Nanobody replacements against a cyclic nucleotide-binding domain

The surface this nanobody covers runs from the target's N-terminal loop, across several strands, to a group of helices rich in nonpolar side chains. The target is a cyclic nucleotide-binding domain-containing protein from Rotaria sp. Silwood1. Every structure and every effect on binding described here is predicted by computation, not measured.

Target sequence: MFSPNRRSYGFRQITFNSDRYIITQEEQVNFFFIITSGQVVVSKKSSPDQEVVLKILGEGDYFGALPIFFNIPSHVALKARDQVTCMMMDRQTFQGMVAPEIKSIERITQAYYEFIHSVEK

Starting nanobody: EVQLVESGGGQVETGGSLRLSCQASGSVNLIWRMAWFRQRPGKEREFVATILIVNDKTTYGSSVKGRFTISRDNAKSTVYLQMNSLKPEDTAVYYCYARAIFSSSWGQGTQVTVSS

A model of the two together, with the target as the first chain:
Amino acid sequence: MFSPNRRSYGFRQITFNSDRYIITQEEQVNFFFIITSGQVVVSKKSSPDQEVVLKILGEGDYFGALPIFFNIPSHVALKARDQVTCMMMDRQTFQGMVAPEIKSIERITQAYYEFIHSVEK
Amino acid sequence: EVQLVESGGGQVETGGSLRLSCQASGSVNLIWRMAWFRQRPGKEREFVATILIVNDKTTYGSSVKGRFTISRDNAKSTVYLQMNSLKPEDTAVYYCYARAIFSSSWGQGTQVTVSS
């Protein structure tokens, strides 16, 4: 919205089967995702035997942005709870889209804080 | 940063129609979802309608489905709410909401009053 090229430029549709990990904790994040159908579980392993669910994302939520922006591994895992359809953008395209629009590190830091603490809605 | 300006509110008779507009400015390239919420007198803010920019998928609150339509104009960076078959219960302040990568924004609201 509102670039005429946004919908068809840089995004492709992808579907994940139930219980597939889309992003693994502590791995490099290569794609940005917007959920168009289904639910994704955000979790974190605090030990080998303990995995804590932090949040469930649904239609209209996104993930993958902060690890790409900060060039860090994901602090959380993202797993398809059911069949999930996303619009997906590769890392380089995402960085090129976002870099010229970011004016304040404070807003990005607040978004990171909100994602980690599951207060983003 | 995204700024939102609503317009099109006003007074209308029961059964009438209104079209609300919400124009976005600023980092509009980062917006991937737009929505309308409303706050009826004495009630909490409630969801009305949303549109996903990436594929134009729309979702409506149960009380407005079939009567209200959300749409957009990419060239104008504008989202619309077409409200038909209005009822007194639709009287509220209507708020535009934008979800962008790393941020979200609310408009100041526009009053809709539906008279008997």

Numbering runs sequentially along each chain and follows no antibody scheme. Replacements are always in the binder, and target residues are identified as such. Each variant is built on the best design so far, the parent, and compared with it.

1. What does L30→M + F102→E do? L30, in CDR1, rests against target M97, V98 and E101. F102, in CDR3, lies against target A65, L66 and F69, and its backbone hydrogen-bonds to target Y62. Result: the pair is predicted to impair binding severely, and no reliable pose emerges. Putting a carboxylate among nonpolar side chains is probably costly, though the methionine may contribute.

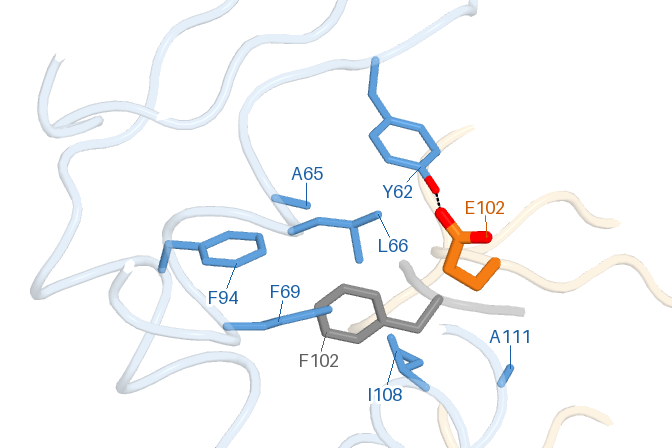
F102→E near target Y62, A65, L66 and F69, with the old side chain gray, the new one orange and target residues blue. These views use one predicted model apiece and draw its polar contacts as dashes; the text goes by what most predictions agree on, which may be fewer bonds.

2. How does L30→F + L52→I + D56→Y fare? L30 meets the helix carrying target M97 and V98. In CDR2, L52 touches target T36 and G60, while D56 has no lasting contact. Result: the variant ranks far worse and cannot be placed with confidence. Both leucine sites remain hydrophobic, so shape may matter there, although the tyrosine cannot be excluded.

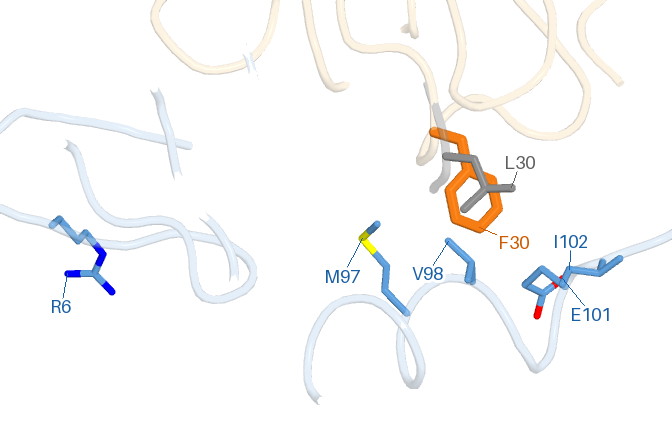
L30→F beside target M97, V98 and E101.

3. What follows from D56→A + I101→Y? D56 stays clear of the target, whereas I101 in CDR3 nestles among target F32, F94 and V98. Result: it ranks much worse. A56 still makes no steady contact. Y101 keeps target F32 and F94 and reaches Y62 and M97, but leaves V98. The ring may suit this patch less well than a compact aliphatic side chain.

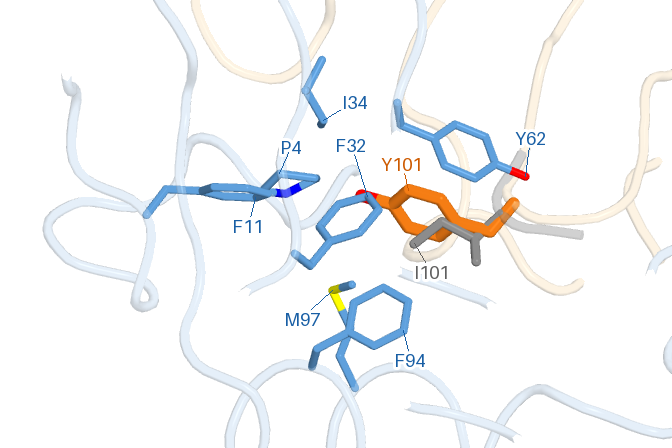
I101→Y among target F32, Y62, F94 and M97.

4. What about N29→P + I53→A + A100→R, spread over all three CDRs? N29 grazes target S3, M97 and E101, I53 has no steady partner, and A100 brushes target Y62. Result: the combination is predicted to impair binding. P29 and A53 make only glancing contacts. R100 lies against target E101, from which binder S27 disengages, and the backbone hydrogen bond to target Y62 passes from F102 to I101. This suggests that CDR3 settles less favorably.

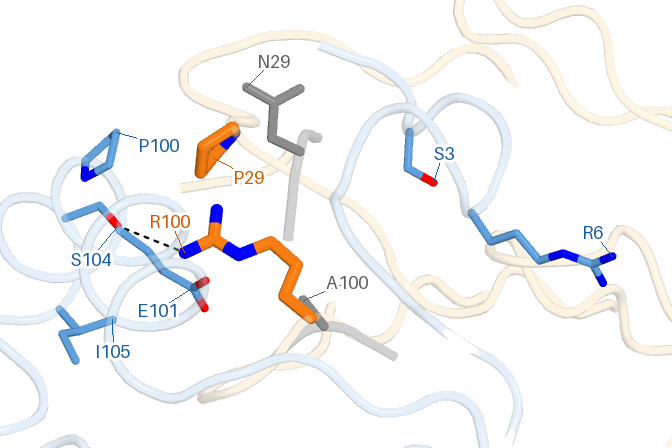
N29→P and A100→R with target S3, R6 and E101.

5. Where does R33→Y + L52→I + R99→W lead? R33 in CDR1 touches target G60, L52 touches target T36 and G60, and R99 in CDR3 skims target Y62. Result: it ranks far below the parent, with no dependable pose. Two flexible, charged side chains become rigid rings, which may crowd the target's strands. L52→I also appeared in variant 2, but is never tested alone.

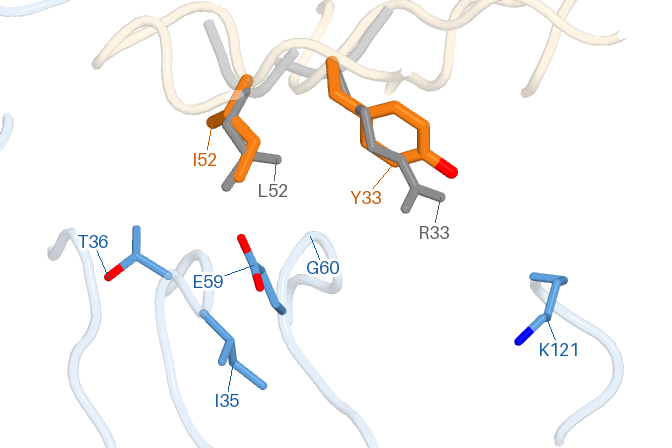
L52→I and R33→Y near target T36, E59 and G60, with the variant overlaid on the parent's pose.

6. What happens with L30→K + L52→H? These leucines cover separate regions, L30 at target M97, V98 and E101, and L52 at target T36 and G60. Result: a large predicted impairment of binding, and the pose is unresolved. Lysine might in principle pair with target E101, but the loss of nonpolar packing at either site plausibly outweighs any such attraction.

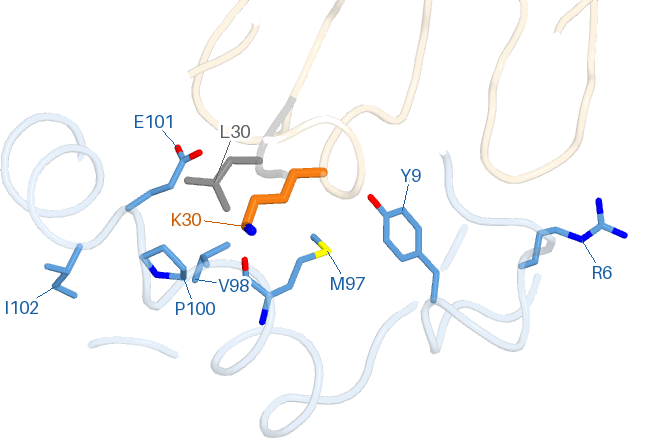
L30→K near target M97, V98 and E101.

7. How does S27→F + R99→T compare? S27 in CDR1 hydrogen-bonds to both the side chain and the backbone of target E101, and R99 lightly touches target Y62. Result: this variant ranks worse. F27 still leans on target E101 but has no hydroxyl to bond with it, and T99 makes no lasting contact. Losing the hydrogen bonds, the arginine or both could explain the drop.

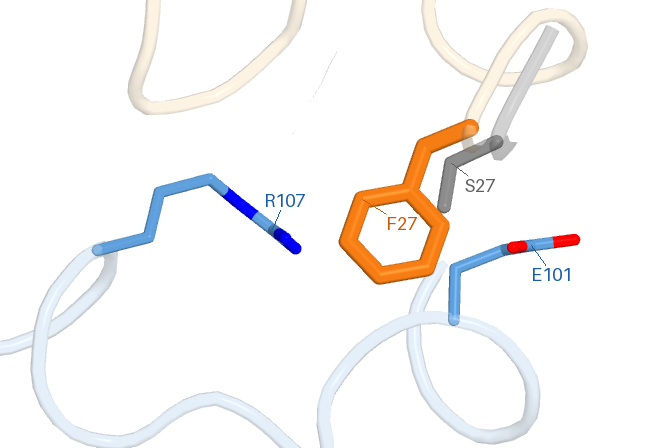
S27→F with target E101 and R107.

8. What comes of L52→P + F102→L? L52 sits on target T36 and G60, and F102 on target A65, L66 and F69. Result: the pair is predicted to impair binding heavily, leaving no trustworthy pose. Proline restricts the backbone and may distort CDR2, while leucine offers less surface than a phenyl ring. Their effects cannot be separated.

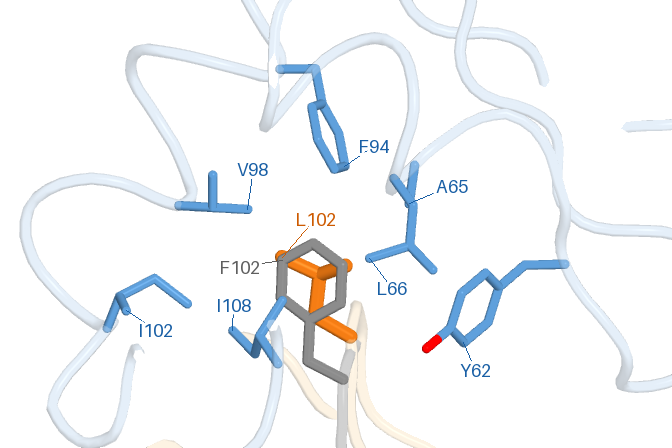
F102→L among target Y62, A65, L66 and F94.

9. What is the effect of V28→L + I53→L + I101→S? V28 in CDR1 grazes target M1 and F2, I53 has no steady contact, and I101 meets target F32, F94 and V98. Result: it ranks worse than the parent. L28 now rests on target M1 and L53 on target F2, and the backbones of A100 and S101 hydrogen-bond to target Y62. Serine gives up the isoleucine's nonpolar packing, however, and the gains apparently do not compensate.

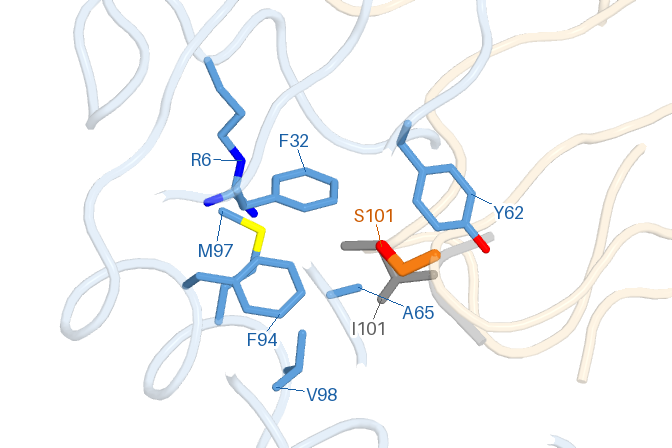
I101→S near target F32, Y62, F94 and V98.

10. What does N29→E + W32→Y + I53→V bring? N29 has only fleeting contact with target S3, M97 and E101. W32 in CDR1 lies on target I34 and Y62, and I53 has no regular partner. Result: the combination is predicted to improve binding and becomes the parent. Y32 keeps the tryptophan's partners, reaches target M1 and hydrogen-bonds to the backbone of target G60. E29 hydrogen-bonds to target S3 and touches Y9. V53 meets target F2 and binder V54 gains target M1, while framework V79 loses target F2. Added polar anchors with preserved aromatic packing may explain the gain, though no replacement is isolated.

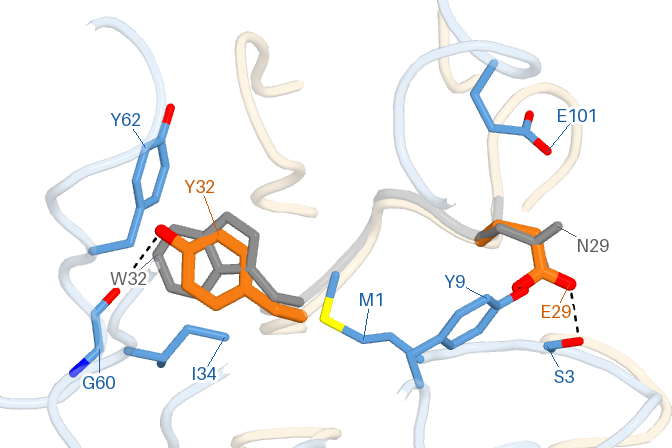
W32→Y and N29→E with target M1, S3, Y9, I34, G60 and Y62.

11. How does this parent respond to I31→W + F102→V? I31 in CDR1 touches target F2. F102 contacts target A65, L66, F69 and I108, with its backbone bonded to target Y62. Result: the variant ranks far worse and finds no convincing pose. Tryptophan may crowd the target's N-terminus, and valine may be too short to span the helical patch.

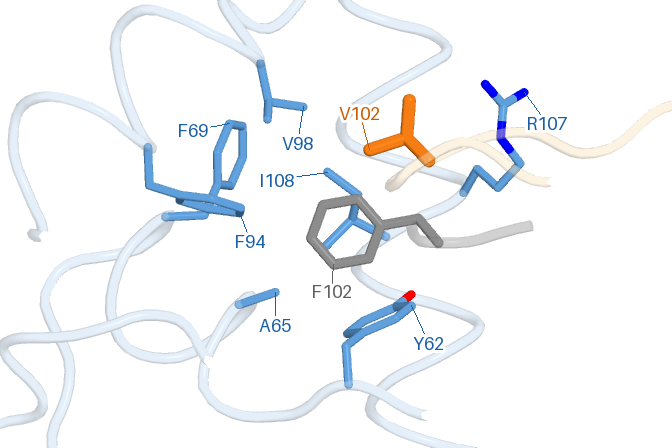
F102→V near target Y62, A65, F69 and I108.

12. And V28→W + L30→I + N55→L? V28 rests on target F2, L30 on target M97, V98 and E101, and N55 in CDR2 on target T36. Result: these are predicted to impair binding sharply, with no reliable placement. Every variant that alters L30 has lost its pose, hinting that leucine's shape matters, but here the bulky tryptophan or the lost amide could also be responsible.

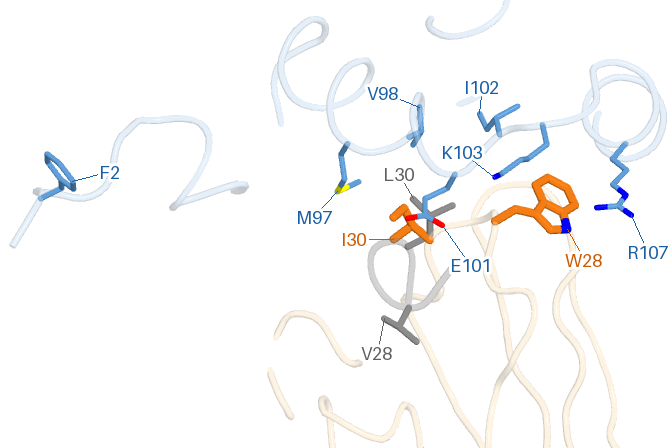
L30→I and V28→W with target F2, M97, V98 and E101.

13. What changes with V28→T + R33→N? V28 contacts target F2, while R33 in this parent only brushes target E59 and G60. Result: the variant ranks better, and both replacements are carried forward. T28 merely grazes target M1 and F2, N33 has no steady contact, and binder V54 loses target M1. The new interaction lies elsewhere, as binder R99 hydrogen-bonds to the backbone of target G60. Shortening residue 33 may free room for R99 and remove a competing positive charge, though the threonine could contribute.

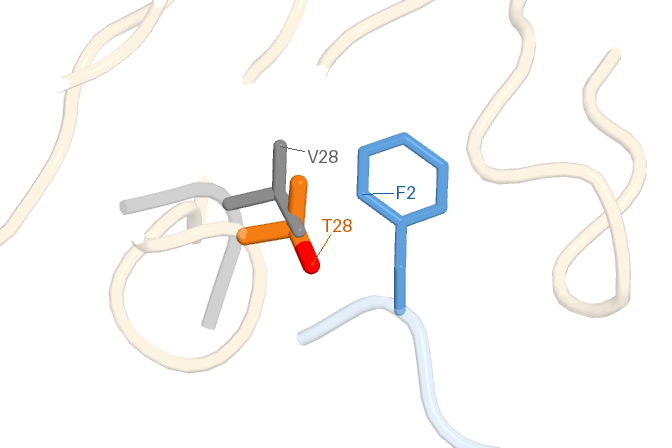
V28→T beside target F2.

14. Where does V53→F + I101→T land? V53 now touches target M1, and I101 still sits among target F32, F94 and V98. Result: the pair is predicted to impair binding. F53 and binder A24 contact target F2, and binder T28 and N74 gain hydrogen bonds to the backbone of the target's N-terminus. T101 retains only target F94. As in variant 9, extra N-terminal contacts seem unable to repay a smaller, polar residue at 101.

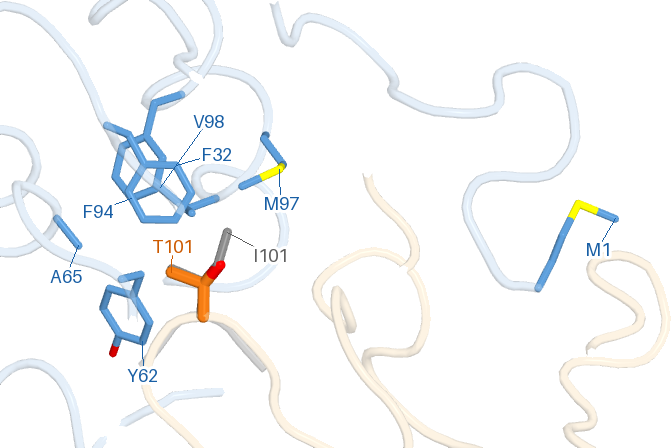
I101→T near target F32, F94 and V98.

15. What do we get from L52→A + I101→P? L52 leans on target T36, and I101 on target F32, F94 and V98. Result: it ranks far worse, and the model settles on no clear pose. Both replacements remove nonpolar surface, and proline also constrains CDR3, so poorer packing and a changed loop shape are each plausible causes.

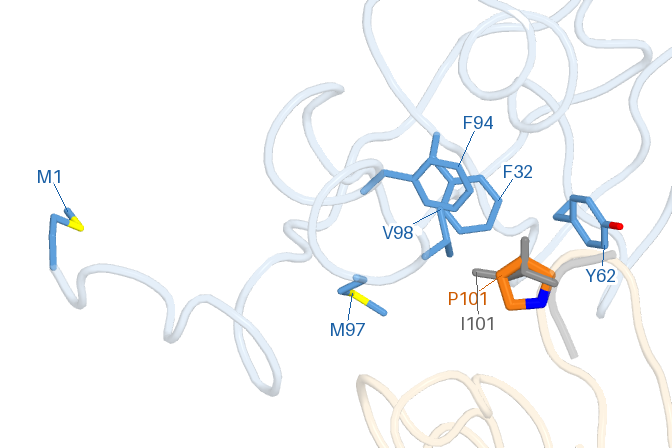
I101→P with target F32, Y62, F94 and V98.

16. How does T59→Y + R99→S + F102→N turn out? T59 in CDR2 skims target E59. R99 hydrogen-bonds to the backbone of target G60 and forms a salt bridge with target D61. F102 lies among target A65, L66, F69, I102 and I108. Result: the predicted impairment of binding is large, and the nanobody adopts a different pose. Y59 meets target I105, S99 meets target L66 and Y112, and N102 hydrogen-bonds to target K55 while keeping the backbone bond to Y62. Removing a charged anchor and a hydrophobic one together probably undoes the original arrangement.

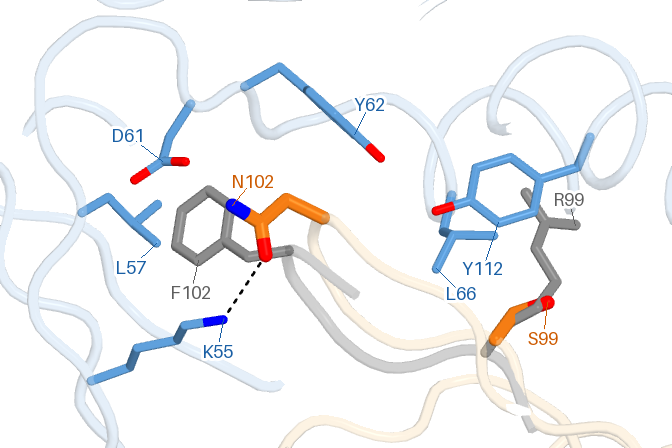
F102→N and R99→S with target K55, D61, Y62, L66 and Y112, the parent superimposed on the variant's pose.

17. What does S27→G + R99→Q do? S27 by now only grazes target E101, while R99 engages target G60 and D61. Result: the variant ranks much worse, and its pose shifts. G27 grazes target E101 as the serine did, but Q99 holds no steady contact. Shorter and neutral, glutamine cannot form the salt bridge. That is the likelier cause, although glycine may also loosen CDR1.

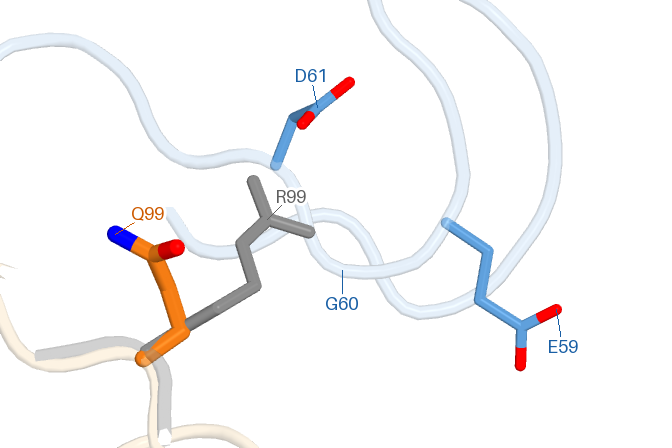
R99→Q beside target E59, G60 and D61.

The best design overall is variant 13, which carries V28→T + N29→E + W32→Y + R33→N + I53→V. It ranks better than the starting nanobody, and its predicted interface is moderately confident.

Final sequence: EVQLVESGGGQVETGGSLRLSCQASGSTELIYNMAWFRQRPGKEREFVATILVVNDKTTYGSSVKGRFTISRDNAKSTVYLQMNSLKPEDTAVYYCYARAIFSSSWGQGTQVTVSS

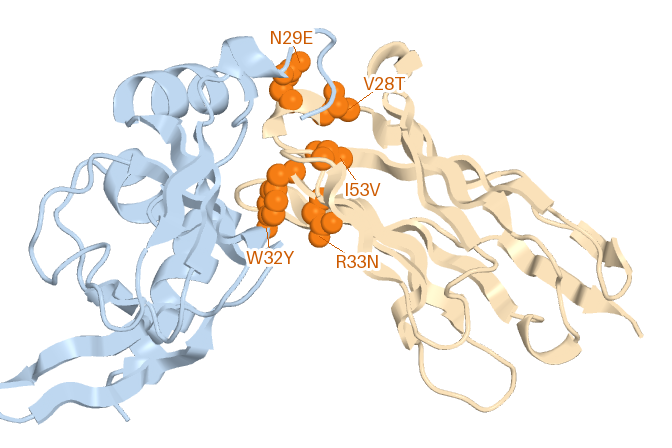
The whole final complex, with the target pale blue, the binder pale orange and side chains that differ from the start as orange spheres.

What does this target want from a binder? At its helices, the predictions favor well-fitted hydrophobic side chains: leucine at 30 against target M97 and V98, isoleucine at 101 among target F32, F94 and V98, and phenylalanine at 102 against target A65, L66 and F69.

Along the strands, they favor packing combined with polar anchors. Binder Y32 covers target I34 and Y62 and bonds to the G60 backbone. Binder R99 pairs with target D61, perhaps helped by a short residue at 33, and binder K57 pairs with target E59. Binder L52 rests on target T36, and binder V54 on target F11, I34 and M87. Binder I31, M34 and V53 help hold the target's N-terminus. The hydrogen bond from binder E29 to target S3 does not persist in the final model, so it looks less central.

The predictions disfavor polar, aromatic or proline residues at 101, loss of the arginine at 99, and even conservative replacements at 30, 52 and 102. Because every variant combines replacements, these preferences are inferred from recurring patterns. Extra contacts at the target's N-terminus appear to be a poor trade for packing against its helices.